A binder for this site on an Ig-like domain-containing protein had to cover a mixed surface. Small hydrophobic side chains, mostly valine, alanine and proline, lay along neighboring strands, bordered by polar loops and by charges of both signs. The chemical problem was to bury the nonpolar patch while leaving the surrounding polar groups with a partner or with access to water.

Target sequence: IGKAGTAKEVITRTVKVTNVGRPSMAEDRSTVTAATGMTVTPASASVVKGQSTTLTVAFQPEGVTDKSFRAVSADKTKATVSVSGMTITVNGVAAGKVNIPVVSSNGEFAAVAEITVTAS

Starting binder, a minibinder of 86 residues: DEEEIKEIEKMFDKIERLMEEALRKKGSGEASRLRKRIMKILIKAMRRLVKLRKKVRKEGASPEIERILESLAKRLWRDIDLYDAL

Predicted starting complex, target first:
Amino acid sequence: IGKAGTAKEVITRTVKVTNVGRPSMAEDRSTVTAATGMTVTPASASVVKGQSTTLTVAFQPEGVTDKSFRAVSADKTKATVSVSGMTITVNGVAAGKVNIPVVSSNGEFAAVAEITVTAS
Amino acid sequence: DEEEIKEIEKMFDKIERLMEEALRKKGSGEASRLRKRIMKILIKAMRRLVKLRKKVRKEGASPEIERILESLAKRLWRDIDLYDAL
Repeated sequence: IGKAGTAKEVITRTVKVTNVGRPSMAEDRSTVTAATGMTVTPASASVVKGQSTTLTVAFQPEGVTDKSFRAVSADKTKATVSVSGMTITVNGVAAGKVNIPVVSSNGEFAAVAEITVTAS
Repeated sequence: DEEEIKEIEKMFDKIERLMEEALRKKGSGEASRLRKRIMKILIKAMRRLVKLRKKVRKEGASPEIERILESLAKRLWRDIDLYDAL
């Protein structure tokens, strides 16, 4: 169990790989516009296996300074995700339904998109 | 608020224990079942934390409570990242 499979070691490596945004100084209160909501659009979508679709994350109101978020695939055997800017790319892997939870970096907002991957 | 924080912490504790077990059982059918269970709990914890933070924001909270909630949000992030690496 001394292998780098412990939850603690995986967290450390994952944090280094996902170095995005400005979490350490995002709280400069003199310039902060606080979000009142976060949406993921569309809330559900279909994708053929081997193809991709996109989800768009938006914070309300426009001009929010902290737009950081995390997204994860509930089952990578059905679909994988990657994030660039405010866009989540969902890659279809195998037929089935899979949830894509999305949470804002400060934990104030969350959404779950449902993806249906089709064989054809 | 303190009671809900403790409940959310227990949920994260359970998530993390199950993730360790899933790693130990990697490649088995049990690991696959554990991953599904972990995600269900993770979504529930995420929703409860979001609801709690909304409530606290509306009511106002001590700096200590705000710091604890921020720490839980970071823990959620790390557990999401860990799950993604399973």

All structures and effects on binding described here were computed with a model rather than measured.

The starting design met the target with its second and third helices. From helix 2, M39, I43, M46 and V50 covered the target's A74, P101, F109, A110 and V112, while R53 and R57 reached its E108. From helix 3, L76, W77 and I80 lay against the target's V103, S105, R70 and V72, and D81 formed a salt bridge with that same arginine. Each trial made one change to the template, meaning the best design up to that point, and was judged against it.

## Trial 1: R53V

Changing R53 in helix 2 to valine was predicted to be neutral. The arginine had packed against the target's E108. The valine kept that contact and also touched the target's G107, as the binder shifted its pose. A short nonpolar side chain could apparently supply the packing that the long, charged one had provided. The template stayed as it was.

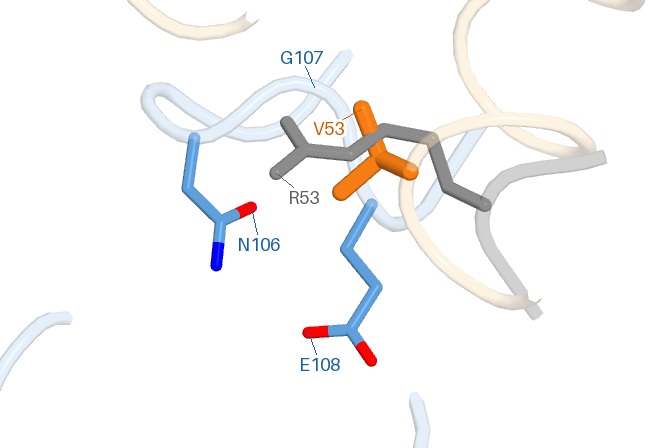
R53V beside the target's N106, G107 and E108, with the old side chain in gray, the new one in orange and target residues in blue. The close-ups each come from a single predicted structure, whose polar contacts are dashed; a bond that most other predictions lack is treated as absent in the text.

## Trial 2: L76Y

L76Y, in helix 3, was predicted to be deleterious. Both leucine and tyrosine packed against the target's V103, so the contacts alone did not explain the loss. A rigid ring with a polar hydroxyl may have fitted this small nonpolar partner less well than leucine did. The template kept L76.

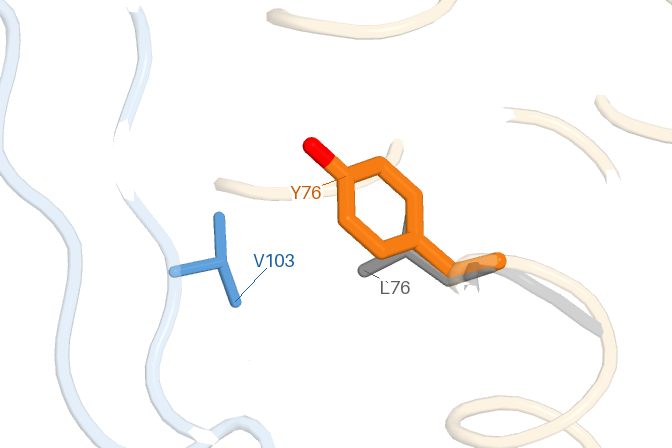
L76Y near the target's V103, with the old binder superimposed on the new pose.

## Trial 3: R57I

Isoleucine in place of R57, in helix 2, had a neutral predicted effect. The arginine's salt bridge with the target's E108 disappeared, the isoleucine found no lasting partner, and the pose moved. Ion pairs at the rim of an interface often contribute little, because water solvates the separated charges well, and that may have applied here. The change was not adopted.

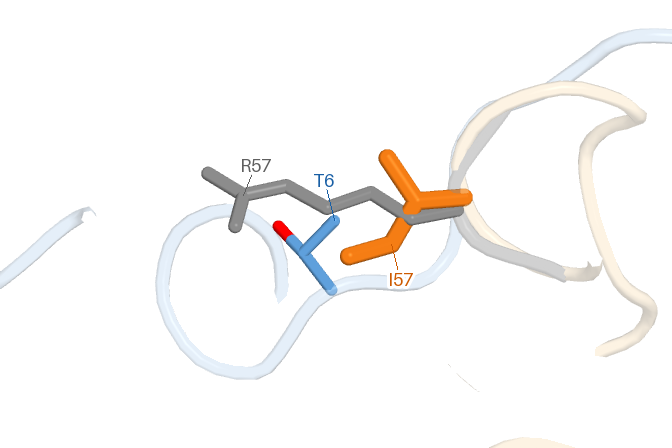
R57I and the target's T6, with the old binder overlaid on the new pose.

## Trial 4: R57N

R57N was predicted to be neutral too. Asparagine replaced the salt bridge with a hydrogen bond to the target's E108, again in a shifted pose. Charged, polar and nonpolar side chains had now fared about equally at this position, suggesting that the interface depended little on how it engaged the glutamate. R57 remained in the template.

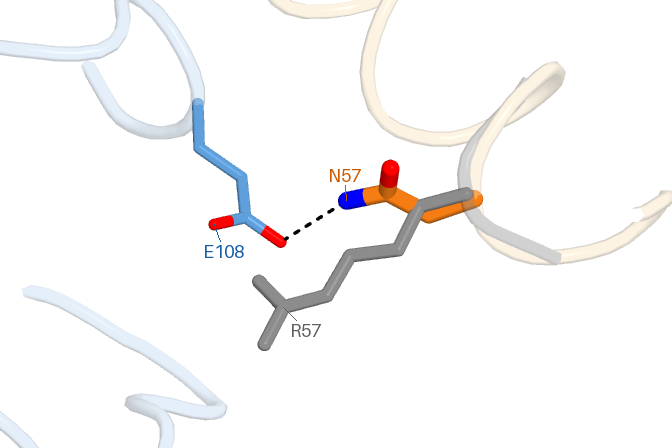
R57N near the target's E108, with the old binder superimposed on the new pose.

## Trial 5: M46F

The change M46F, in helix 2, was predicted to be deleterious. Methionine had lain across the target's P101, A110 and V112, in the nonpolar patch. With phenylalanine, the model could not place the binder reliably, so no new contacts could be trusted. One plausible reading was that a flexible chain could follow this surface where a stiff ring could not. M46 was retained.

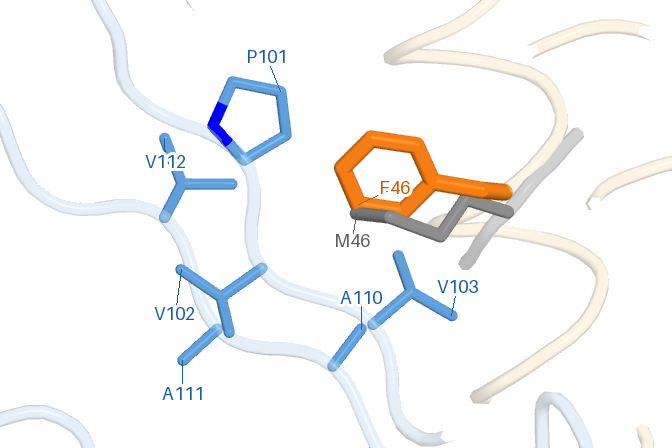
M46F with the target's P101 to V103 and A110 to V112.

## Trial 6: M39G

Replacing M39 in helix 2 with glycine was predicted to be beneficial. Methionine had packed against the target's A74 and P101, whereas glycine made no persistent contact. One helical turn away, however, the binder's R35 gained a hydrogen bond to the backbone of the target's S73 and packed against its K76, despite bringing like charges together.

Glycine usually costs a helix some stability, but removing the side chain may have let this part of the binder settle against the target's loop. M39G entered the template.

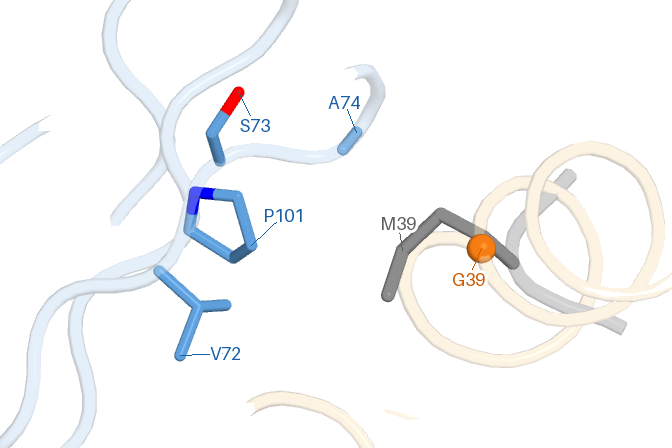
M39G beside the target's V72, S73, A74 and P101.

## Trial 7: E66K

For E66K, a charge reversal in helix 3, the predicted effect was beneficial. Neither the glutamate nor the lysine touched the target consistently. The pose shifted, and the binder's W77 gained packing against the target's V103. The benefit therefore seemed indirect, perhaps arising from altered electrostatics or helix positioning, though the contacts did not establish a cause. The template now carried both M39G and E66K.

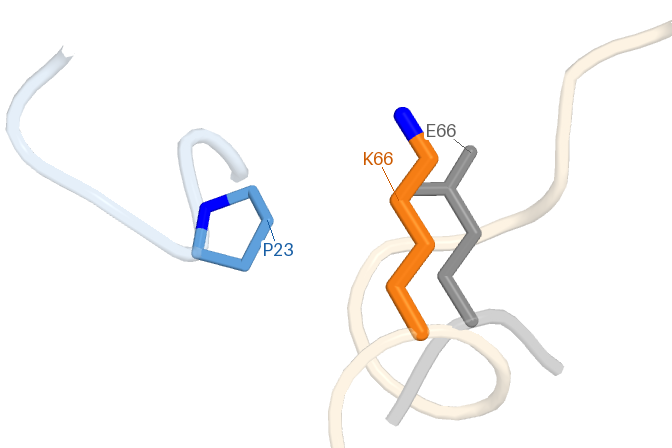
E66K shown with the target's P23.

## Trial 8: W77T

W77T, in helix 3, was predicted to be beneficial. In the template, tryptophan had spread over the target's S68 to R70 and V103 to N106. Threonine kept only the packing against R70 and added a hydrogen bond to the backbone of the target's S105. The binder's L76 also lost its contact with the target's V103.

Much of the surface under the tryptophan was polar, so a small hydroxyl-bearing residue may have suited it better than a large ring, even while covering less of it. W77T was carried forward.

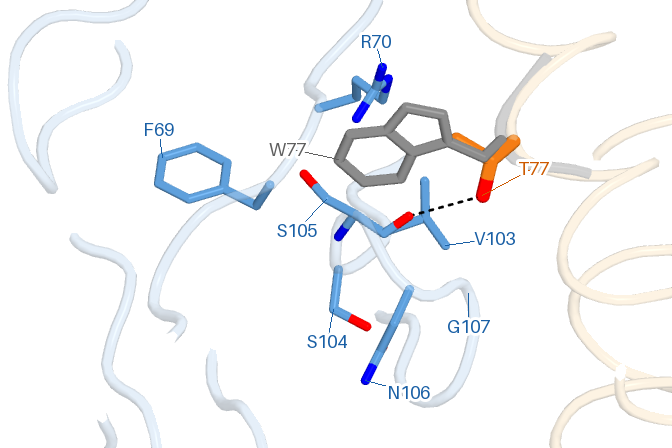
W77T among the target's F69, R70 and V103 to G107.

## Trial 9: L86D

Changing the binder's C-terminal L86 to aspartate was predicted to be strongly deleterious. The leucine's backbone had formed a hydrogen bond with the target's K76, but the aspartate only grazed that lysine. The hydrogen bond from the binder's T77 to the target's S105 was lost as well.

An acid near a lysine might have looked attractive, yet the original interaction ran through the main chain. Leucine may have helped hold the terminus in position for it. The template kept L86.

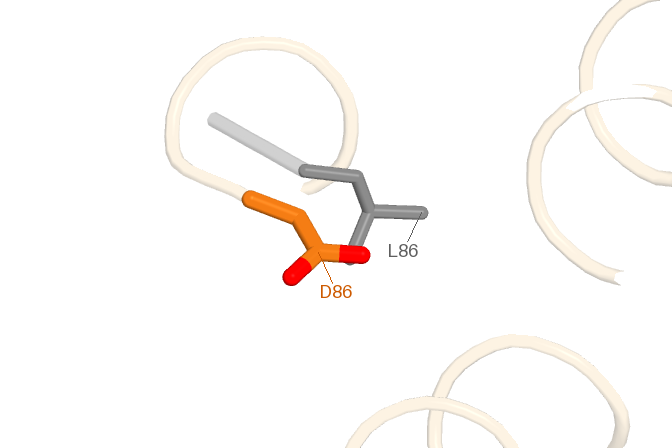
L86D, with no target residue close enough to be drawn.

## Trial 10: R57K

The conservative change R57K was predicted to be neutral. In this template the arginine only brushed the target's E108 and F109, and lysine, in a shifted pose, made no regular contact. With so little interaction to lose, the result matched the tolerance seen earlier at this position. The template was unchanged.

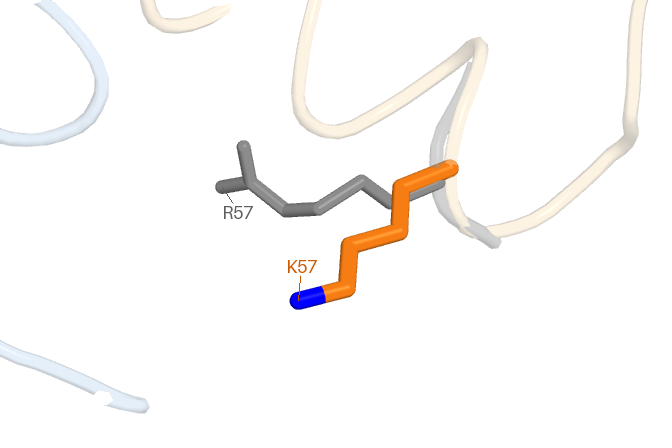
R57K, with the old binder overlaid on the new pose and no target residue near enough to show.

## Trial 11: R53V

R53V, now made in a template carrying M39G, E66K and W77T, was predicted to be beneficial. Here the arginine had packed against the target's E108, formed a salt bridge with it and donated a hydrogen bond to the backbone of G107. Valine kept only the packing.

Other contacts rearranged. The binder's R57 took over the salt bridge with E108 and packed against the target's F109, and L76 returned to the target's V103. Meanwhile, the binder's T77 and D81 lost packing against the target's R70, and T77 lost its hydrogen bond to the target's S105. The smaller residue may have allowed a better overall seating. The contrast with trial 1 showed that a change's predicted value could depend on the rest of the sequence. R53V joined the template.

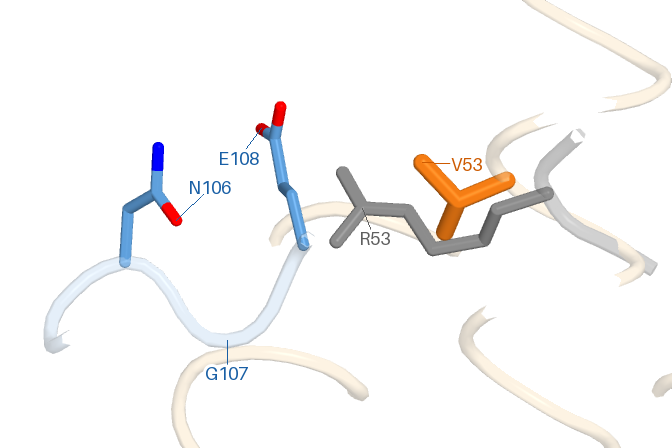
R53V next to the target's N106, G107 and E108.

## Trial 12: T77R

Arginine in place of T77 was predicted to be deleterious. Threonine had packed against the target's S105. Arginine did so too, but also pressed against the target's R70, placing positive charges side by side. The binder's D84 gained a salt bridge with R70, while I80 lost contact with it and V50 lost contact with the target's E108.

Repulsion and bulk probably outweighed the new ion pair, consistent with threonine also having outperformed the large tryptophan. T77 stayed.

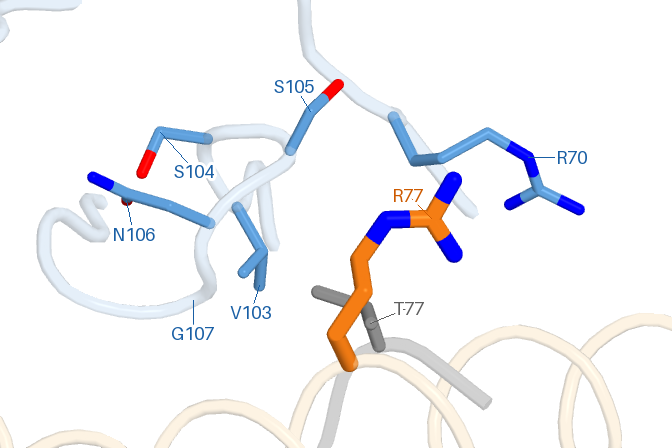
T77R with the target's R70 and V103 to G107.

## Trial 13: I80W

I80W, in helix 3, was predicted to be highly deleterious. Isoleucine had sat against the target's R70, V72 and V103. Tryptophan kept those partners and added A71, P101 and V102, and the binder's T77 regained contact with R70. Along helix 2, however, I43, R47 and R57 lost their packing against the target's N99, V112 and F109, respectively.

The large ring seemed to act as a wedge, widening its own footprint at the expense of the other helix. The template retained I80.

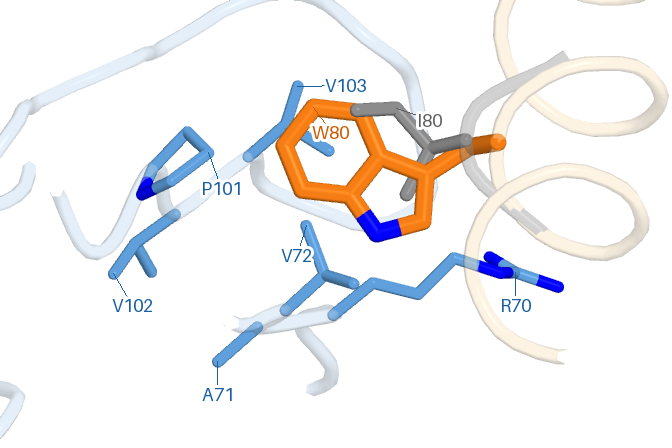
I80W against the target's R70 to V72 and P101 to V103.

## Trial 14: V56A

Trimming V56 in helix 2 to alanine was predicted to be neutral. Neither side chain had a stable contact with the target, and alanine is well accommodated in helices, so there was probably little at stake. The change was left out.

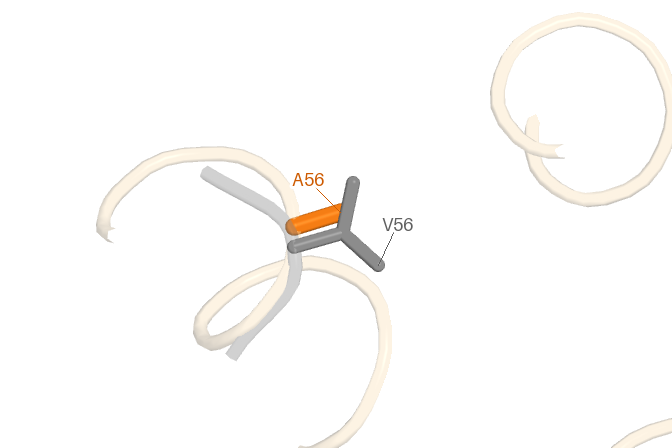
V56A, with the old binder superimposed on the new pose and no target residue within drawing range.

## Trial 15: I80N

The prediction for I80N was strongly deleterious. Where isoleucine had packed against the target's R70, V72 and V103, asparagine left the model without a dependable binding pose. Burying a polar amide against valines would be expected to cost hydration without supplying hydrogen-bond partners. Together with I80W, this suggested that both size and hydrophobicity mattered here. I80 was kept.

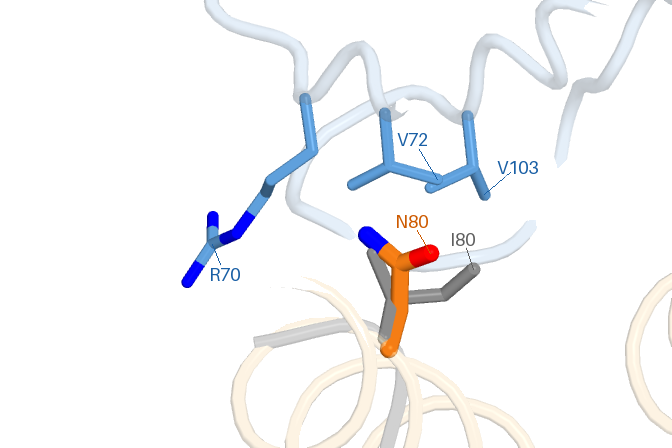
I80N near the target's R70, V72 and V103, with the variant laid over the earlier design's pose.

## Trial 16: E70D

Shortening the binder's E70, in helix 3, to aspartate was predicted to be neutral. The glutamate had made no sustained contact, while the aspartate lay near the like charge of the target's E108. Any repulsion was apparently mild, perhaps because water screened it. The template stayed the same.

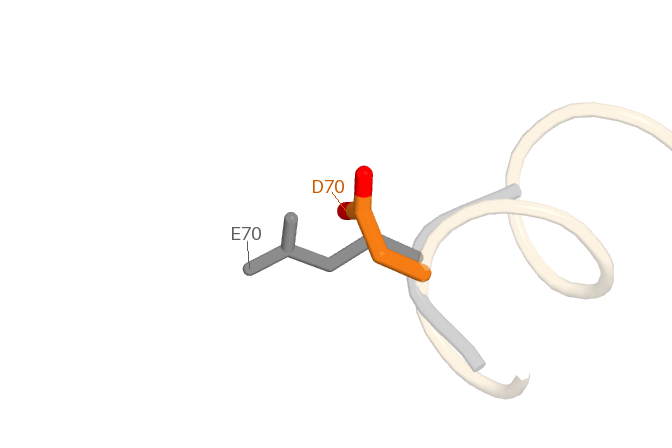
The binder's E70D change, with no target residue close enough to be drawn.

## The final design

The best design was the template from trial 11, carrying M39G, R53V, E66K and W77T. It was predicted to be far better than the start, with a confidently modelled interface.

Final sequence: DEEEIKEIEKMFDKIERLMEEALRKKGSGEASRLRKRIGKILIKAMRRLVKLVKKVRKEGASPEIKRILESLAKRLTRDIDLYDAL

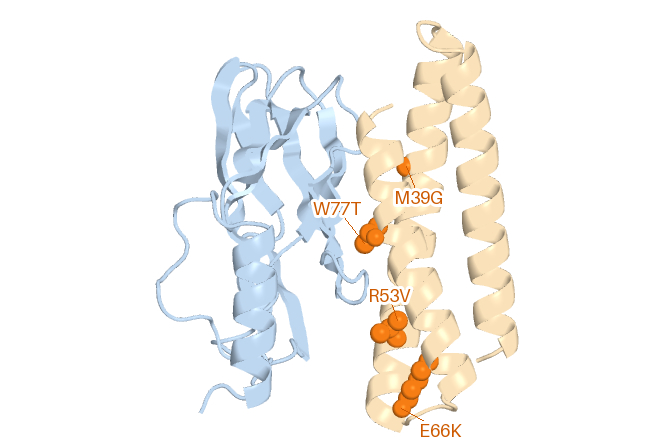
The whole final complex, with the target in pale blue, the binder in pale orange and side chains that differ from the start as orange spheres.

## What this target wants from a binder

The predictions favored aliphatic side chains of moderate size over the target's strands. The binder's M46 covered P101 and A110, L76 met V103, and I80 sat against R70, V72 and V103. Aromatic replacements were disfavored at all three positions, as was a polar amide at 80. The binder's I43 and V50 extended this surface, though neither was varied.

Around that core, the predictions favored small residues: glycine at binder position 39, threonine at 77 and, once the other changes were present, valine at 53. Lysine was preferred to glutamate at 66, without a direct contact, while positions 56, 57 and 70 tolerated the changes tried.

Polar contacts lined the rim of the final model. The binder's R35, Y83, D84 and L86 made hydrogen bonds involving backbone atoms with the target's S73 to K76 loop, and its K36, R57 and D81 paired with the target's D75, E108 and R70, respectively. Of these, only R57 and L86 were varied, and only the L86 change carried a predicted cost. The predictions argued against an acidic residue at the binder's C-terminus, a positive charge at 77 beside the target's R70, and added bulk in the core, even when it touched more of the target.